Side chain by side chain: a minibinder for a Nocardia protein

The target is a putative gamma-glutamylcyclotransferase from Nocardia.

Target sequence: MQDYGATPAAGDAEVNEPGDEPRAAFPRAVAAGDALFAYGTLQFAPVLAALLGRAPRLRLGVARDWRVAALPGRRYPGLVPAAGRIAAGFVLGGLTRAEWEILDRFEDAEYDLRPIRVVLAPDGDEADPGETRAILSYVWTAEVTAADWLPETFAREELTAYVDRCERWRENGMPSEGW

Starting binder: MIKALKNFVRIFLEYFKDYKNSEEIRKALEEFLKEVEKNPDESPEERIILFSKFVRKIEEILEKE

Structure prediction before any mutation:
């Protein structure tokens, strides 16, 4: 049986519900549209295809005052506040409710899905100014390392095995276990 | 399209317009666009990596502030 390489270190997972107060007036998906700022493994088309069955359109984006950090014991990164830093990434639009549920089930419990400010590239030559917008992203809430996560290192060293892990996860009914 | 990418970077640079190193940032943009034009058959993965390197270059320039 093929191992996924590095098993996520979920030992810090808390079962405590933080005061899970709903947002005020609007559900996230309806008010913000269906966009996600992907700064890590979800930037890669093969990962998206393995999880969702398709690769959504990607638009360039950056988030000022955020850092894409390497995580202890994990192959995937975390987005954390960091004054003066710049997180590079892509914005995925057009995610269905079912696709959001897949991502939310897939993502580590230590992520918190919340809006952040993203400078977004215009979509084609339309009159869209490509402004800063509030876009959902999986913000990391646990320990990080001092090292930045680098997409070229991931692509070279981890991507193939990670895609296999995603494919197996889907085939096994979408629980992340025993791998 | 190169024009859409130039518009993105113009907006990105407007975000940093008050920085003393704005000329070096503009040069980094020119190098990035040159790399994009040099490899028109690049994969989406190569694009991600190239963009990430561009942003890291911007951070290096800003650190000299």
């Amino acid at each position: 049986m093929q191992d996924y390489g590095a098993t996520p270190a979920a030992g810090d997972a808390e079962v405590n519900e933080p005061g899970d107060e709903p947002r005020a007036a609007f559900p996230r998906a309806v008010a913000a549209g269906d966009a996600l700022f992907a700064y890590g493994t979800l930037q890669f088309a093969p990962v998206l295809a393995a999880l969702l069955g398709r690769a959504p359109r990607l638009r360039l984006g950056v988030a000022r005052d955020w850092r894409v950090a390497a995580l202890p014991g994990r192959r995937y990164p975390g987005l954390v506040p960091a004054a003066g830093r710049i997180a590079a990434g892509f914005v995925l639009g057009g995610l269905t409710r079912a696709e959001w549920e897949i991502l939310d089930r897939f993502e580590d419990a230590e992520y918190d899905l919340r809006p952040i400010r993203v400078v977004l590239a215009p979509d084609g030559d339309e009159a869209d100014p490509g402004e800063t917008r509030a876009i959902l992203s999986y913000v990391w809430t646990a320990e990080v390392t001092a090292a930045d996560w680098l997409p070229e290192t991931f692509a070279r060293e981890e991507l193939t095995a990670y895609v296999d892990r995603c494919e197996r996860w889907r085939e096994n009914g979408m629980p992340s276990e025993g791998w | 399209m190169i024009k859409a990418l130039k518009n993105f970077v113009r907006i990105f640079l407007e975000y940093f317009k008050d920085y003393k190193n704005s000329e070096e940032i503009r040069k980094a943009l020119e190098e990035f666009l040159k790399e994009v034009e040099k490899n028109p058959d690049e994969s989406p993965e190569e694009r991600i990596i190239l963009f990430s390197k561009f942003v890291r270059k911007i951070e290096e320039i800003l650190e000299k502030e």

Every structure and binding outcome here is a computed prediction, with no laboratory measurement behind it.

Problem: What happens when the binder's third helix takes Glu45→Leu, Ile49→Asp and Glu59→Trp?

Solution: The predicted effect is strongly negative, and the binder no longer settles convincingly on the target. Previously, Glu45 touched the target's Phe44, Ile49 its Glu152, and Glu59 paired with its Arg85. Charge repulsion at Asp49 or crowding at Trp59 could be responsible. The start remains the running best.

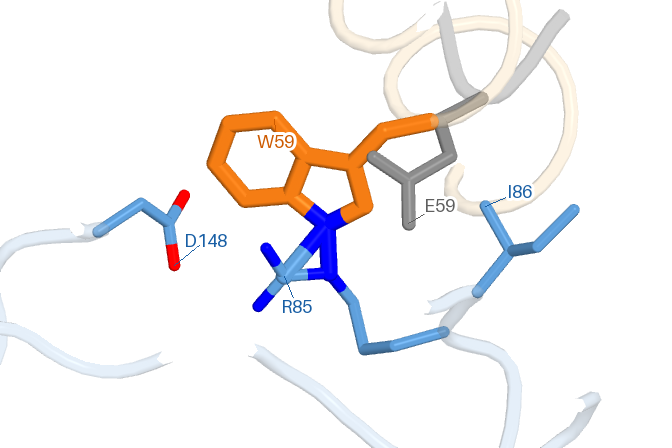
Glu59→Trp near target Arg85, Ile86 and Asp148, with the old side chain gray, the new one orange and target residues blue. Dashes in these pictures mark polar contacts in a single prediction; the text follows the consensus of the predictions, so the two can differ.

Problem: How does the binder fare with Tyr15→Glu in helix 1 and Val55→Ile in helix 3?

Solution: It is predicted to bind more tightly. Tyr15 lay against the target's Arg64 and Val119; Glu15 keeps Val119 and gives Arg64 a salt bridge and a backbone hydrogen bond. Ile55, one carbon larger, adds target Val62 to its neighbors Ile86 and Ala88. Either could help, and both carry forward.

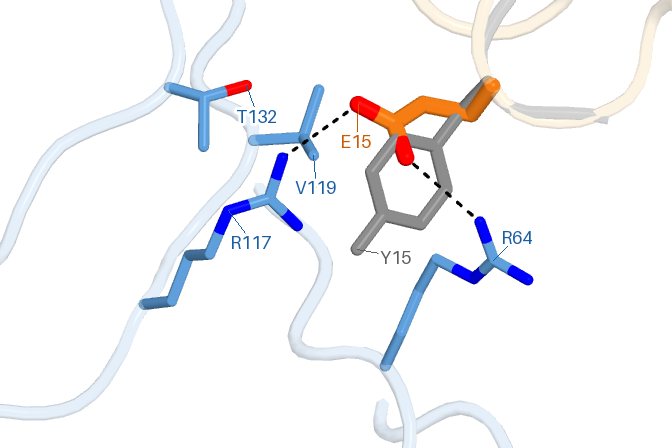
Tyr15→Glu beside target Arg64, Arg117 and Val119.

Problem: What does Ser52→Phe do in the middle of helix 3?

Solution: It makes a far poorer predicted binder, with no reliable bound arrangement. The small serine sat against the target's Pro151, where there is probably no room for a ring. Ser52 stays.

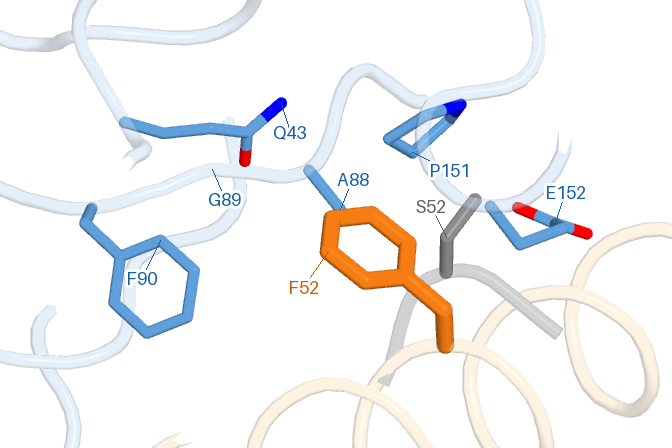
Ser52→Phe among target Gln43, Ala88 and Pro151.

Problem: And Ala4→Val in helix 1, with Ile48→Asn in helix 3?

Solution: Predicted binding is weaker. Val4 firms up a faint contact with the target's Pro122. But where Ile48 packed against target Gln43, Phe44, Phe90 and Pro151, Asn48 keeps only Phe90. A polar amide seems a poor match for that largely hydrophobic patch, though the swap is not tested alone. Neither is kept.

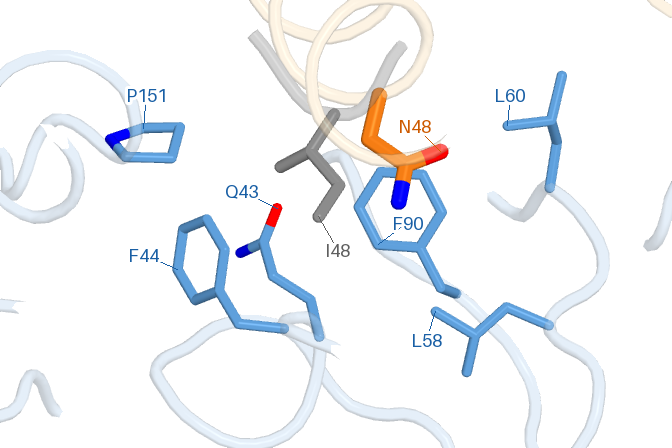
Ile48→Asn near target Gln43, Phe44, Phe90 and Pro151.

Problem: How do Ala4→Gln and Asn7→Ala play out at the start of helix 1?

Solution: This is a better predicted binder. Ala4 only grazed the target, whereas Gln4 reaches its Leu60 and Ala121 and hydrogen-bonds to the Leu60 backbone. Ala7 rests on target Pro122 as asparagine did. The new anchor may matter, as may alanine's preference for helices. The pair joins the running best.

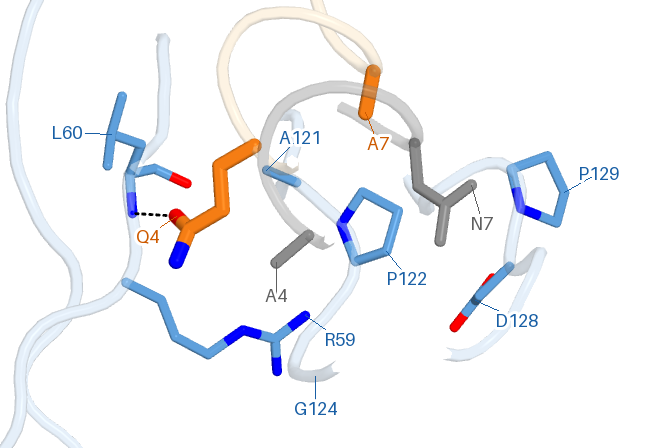
Ala4→Gln and Asn7→Ala near target Leu60, Ala121 and Pro122.

Problem: What comes of Ile48→Thr, Arg56→Lys and Leu62→Val, all in helix 3?

Solution: The design is inferior by the score and is dropped. Thr48 gains a hydrogen bond to the target's Gln43 backbone but loses Pro151. Arg56 packed on target Leu150 and paired with Glu152; Lys56 instead pairs with Asp148, close to the like-charged Arg85. The binder's residue 62 loses a marginal touch on target Ile86. Thinner packing and repulsion are both plausible costs.

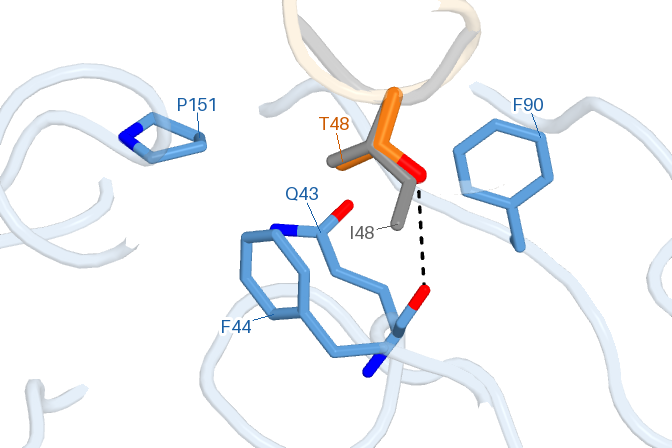
Ile48→Thr with target Gln43, Phe44, Phe90 and Pro151.

Problem: What if helix 3 carries Arg56→His and Glu59→Tyr?

Solution: The binder is predicted to bind much more weakly. His56 still touches the target's Leu150, but the salt bridge to Glu152 is gone. Tyr59 retains a hydrogen bond to the target's Ile86 backbone while losing the packing and salt bridge with Arg85. The binder's Gln4 also lets go, suggesting a disturbance across the interface. Both swaps are discarded.

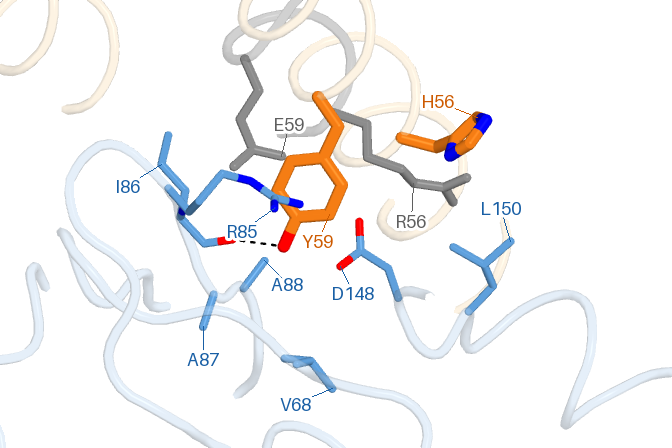
Arg56→His and Glu59→Tyr near target Arg85, Ile86 and Leu150.

Problem: How does the same helix respond to Arg47→Leu, Phe51→Asn and Ile55→Glu?

Solution: The predicted effect is sharply negative. Leu47 settles on the target's Phe90, while Asn51 and Glu55 hydrogen-bond to the backbone of its Gly89 and Ala88. However, Phe51's cover over target Leu60, Gly61 and Val62 disappears, as does Ile55's contact with Val62. Burying polar groups costs them their water, which the new bonds probably fail to repay. The running best stands.

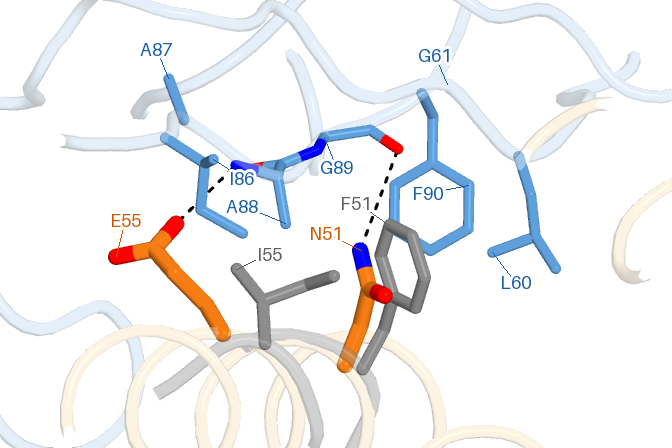
Phe51→Asn and Ile55→Glu near target Leu60, Ala88 and Gly89.

Problem: What about Glu59→Val on its own, late in helix 3?

Solution: Predicted binding tightens, and Val59 is kept. Valine gives up the salt bridge with the target's Arg85 and the hydrogen bond to its Ile86 backbone, yet still packs on both residues. The binder's Glu63, one turn along, takes over the salt bridge. The gain may come from dividing the work, with a compact hydrophobe packing and its neighbor supplying charge.

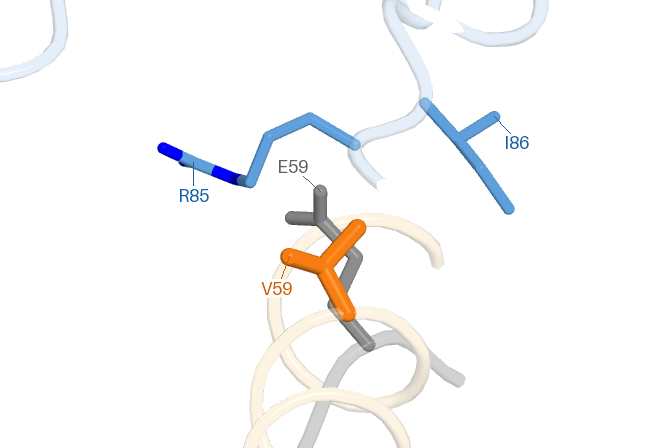
Glu59→Val beside target Arg85 and Ile86.

Problem: Where do Glu15→Trp in helix 1 and the loop swaps Tyr19→Arg and Glu42→Ser lead?

Solution: To a better predicted binder, so all three carry forward. Trp15 trades the salt bridge with the target's Arg64 for broad packing over Val62, Arg64 and Val119. Neither loop position holds the target steadily before or after. That makes the large indole ring the likeliest contributor, though indirect loop effects remain possible.

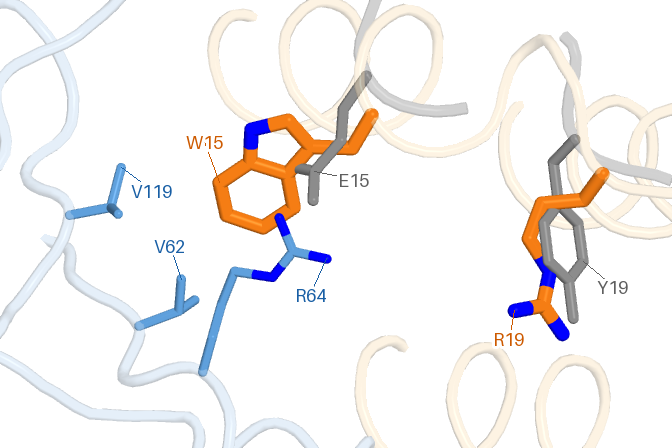
Glu15→Trp and Tyr19→Arg, with target Val62, Arg64 and Val119.

Problem: What follows from Phe8→Met in helix 1, together with the reversal Val59→Glu?

Solution: Predicted binding is about the same. Met8 holds the target's Leu60, Val62 and Ala121 but loses Gly61, Val119 and Leu120. Glu59 restores its salt bridge with target Arg85. The binder's Ile11 and Phe12 pick up packing nearby, perhaps offsetting the lost ring. The running best keeps Phe8 and Val59.

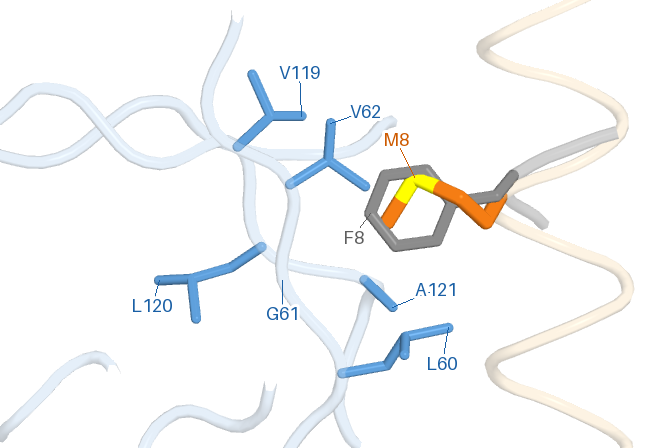
Phe8→Met against target Leu60, Val62, Val119 and Ala121.

Problem: How does Ser52→Gln fare in helix 3?

Solution: It is far inferior by the score. Gln52 keeps serine's contact with the target's Pro151 and adds hydrogen bonds to Gln43 and the Ala88 backbone. Meanwhile, the binder's Glu45 loses target Ala155 and its Ile48 loses Phe44. As with phenylalanine, extra bulk probably displaces the helix, so serine stays.

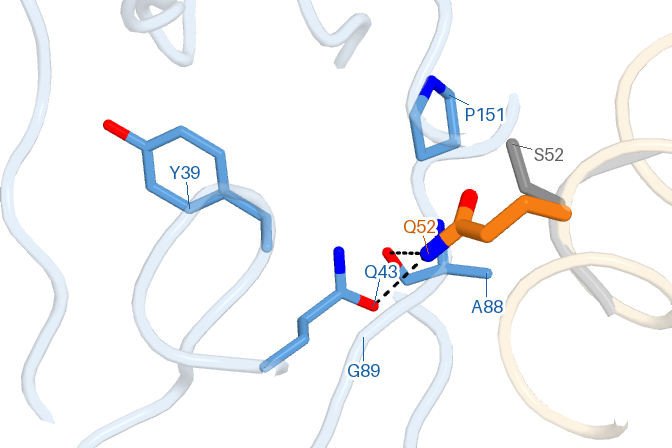
Ser52→Gln among target Gln43, Ala88 and Pro151.

Problem: What is the effect of Phe51→Trp and Glu63→Phe in helix 3?

Solution: Much weaker predicted binding, and neither is kept. Trp51 touches the same target residues as phenylalanine: Leu60, Val62 and Ala88. Phe63 still lies on the target's Arg85 but cannot form a salt bridge, and the binder's Val59 slips off target Ile86. The missing charge or an oversized ring at 51 could be to blame.

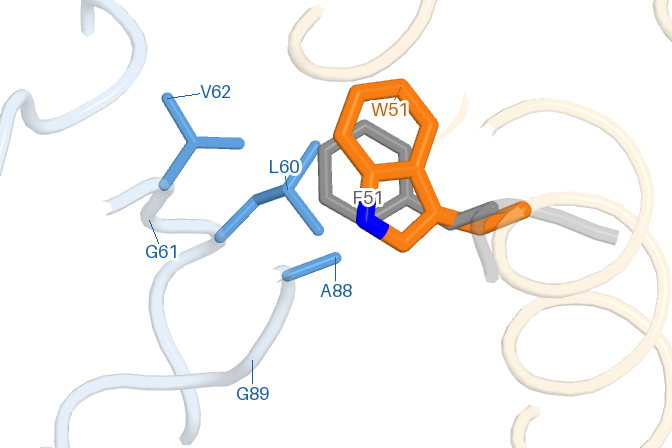
Phe51→Trp over target Leu60, Val62 and Ala88.

Problem: And Phe51→Gln alone?

Solution: This is a far poorer predicted binder. Gln51 reaches the target's Leu60 and Ala88 but loses Val62, and places a polar amide on a hydrophobic surface. Because the swap is isolated, it is good evidence that the phenyl ring matters here. Phe51 remains.

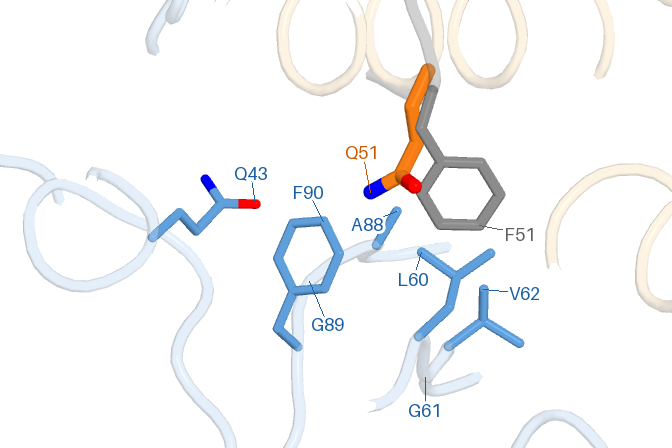
Phe51→Gln near target Leu60, Val62 and Ala88.

Problem: What do the charged swaps Gln4→Lys in helix 1 and Lys53→Glu in helix 3 bring?

Solution: The predicted effect is negative. Lys4 leaves the target's Arg59 and Leu60 for a salt bridge with Asp123 and backbone hydrogen bonds in that loop. Lys53 used to rest against target Glu152, where Glu53 now sets acid beside acid. The lost anchor and the repulsion may both count, and the pair is set aside.

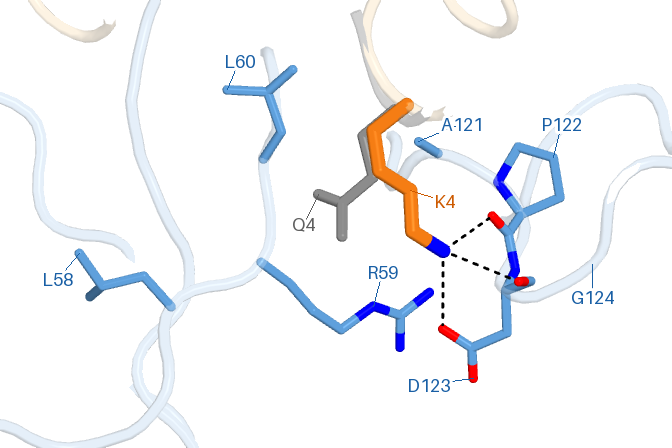
Gln4→Lys near target Leu60, Pro122 and Asp123.

Problem: What does Glu45→Ser change near the start of helix 3?

Solution: Predicted binding hardly moves. Serine keeps the target's Phe44 and loses Ala155, while the binder's Pro44 gains target Leu58 and Phe90. The binder's Glu63 also parts from target Arg85. These shifts may cancel, and Glu45 stays in the running best.

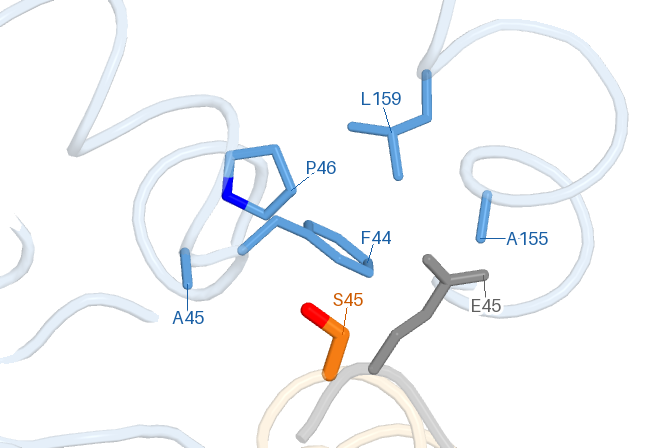
Glu45→Ser near target Phe44 and Ala155.

Problem: How does helix 1 do with Phe8→Met and Phe16→Gln?

Solution: The design is predicted to bind more weakly and is not kept. Met8 again loses the target's Val119 and Leu120, and Gln16 abandons phenylalanine's contact with target Ile86. Since Met8 appeared earlier in a neutral design, suspicion leans toward Gln16, but its partner swap differed there, so the cause is uncertain.

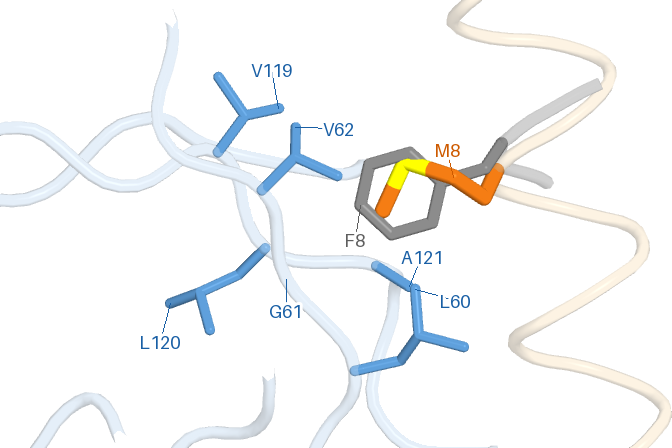
Phe8→Met beside target Leu60, Val62, Val119 and Leu120.

The best design overall is the one that introduced Trp15. It differs from the start by Ala4→Gln, Asn7→Ala, Tyr15→Trp, Tyr19→Arg, Glu42→Ser, Val55→Ile and Glu59→Val, and is a far better predicted binder, with a confidently modelled interface.

Final binder: MIKQLKAFVRIFLEWFKDRKNSEEIRKALEEFLKEVEKNPDSSPEERIILFSKFIRKIVEILEKE

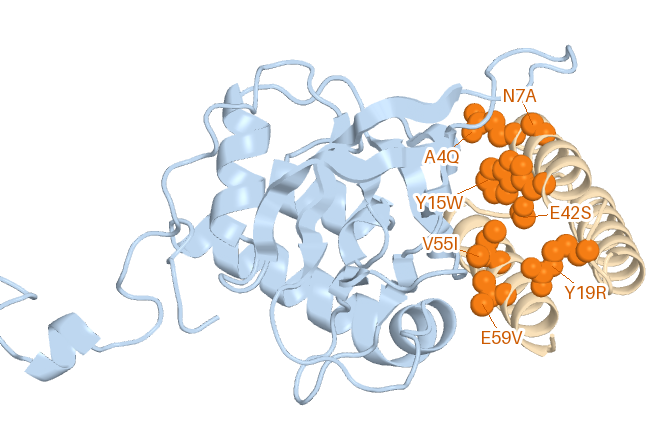
The whole final complex, target pale blue and binder pale orange, with side chains that differ from the start as orange spheres.

So what does this target want? The predictions favor hydrophobic cover over its exposed strands, around Leu60, Val62, Ile86, Ala88, Phe90 and Val119. The binder supplies that with rings at Phe8, Trp15, Phe16 and Phe51, and branched side chains at Ile48, Ile55 and Val59. Single swaps support Phe51 and Val59 directly, along with a small residue at 52, facing the target's Pro151. The other preferences rest on combined swaps.

Around that core, the predictions favor the binder's Gln4 bonding to the target's Leu60 backbone, its Arg56 and Lys53 near target Glu152, and its Glu63 near target Arg85. Binder position 45 appears more forgiving. They disfavor bulk at binder position 52, polar replacements at 48 and 51, and probably large rings at 59 or acids facing target Glu152. Here, extra hydrogen bonds do not appear to make up for lost packing.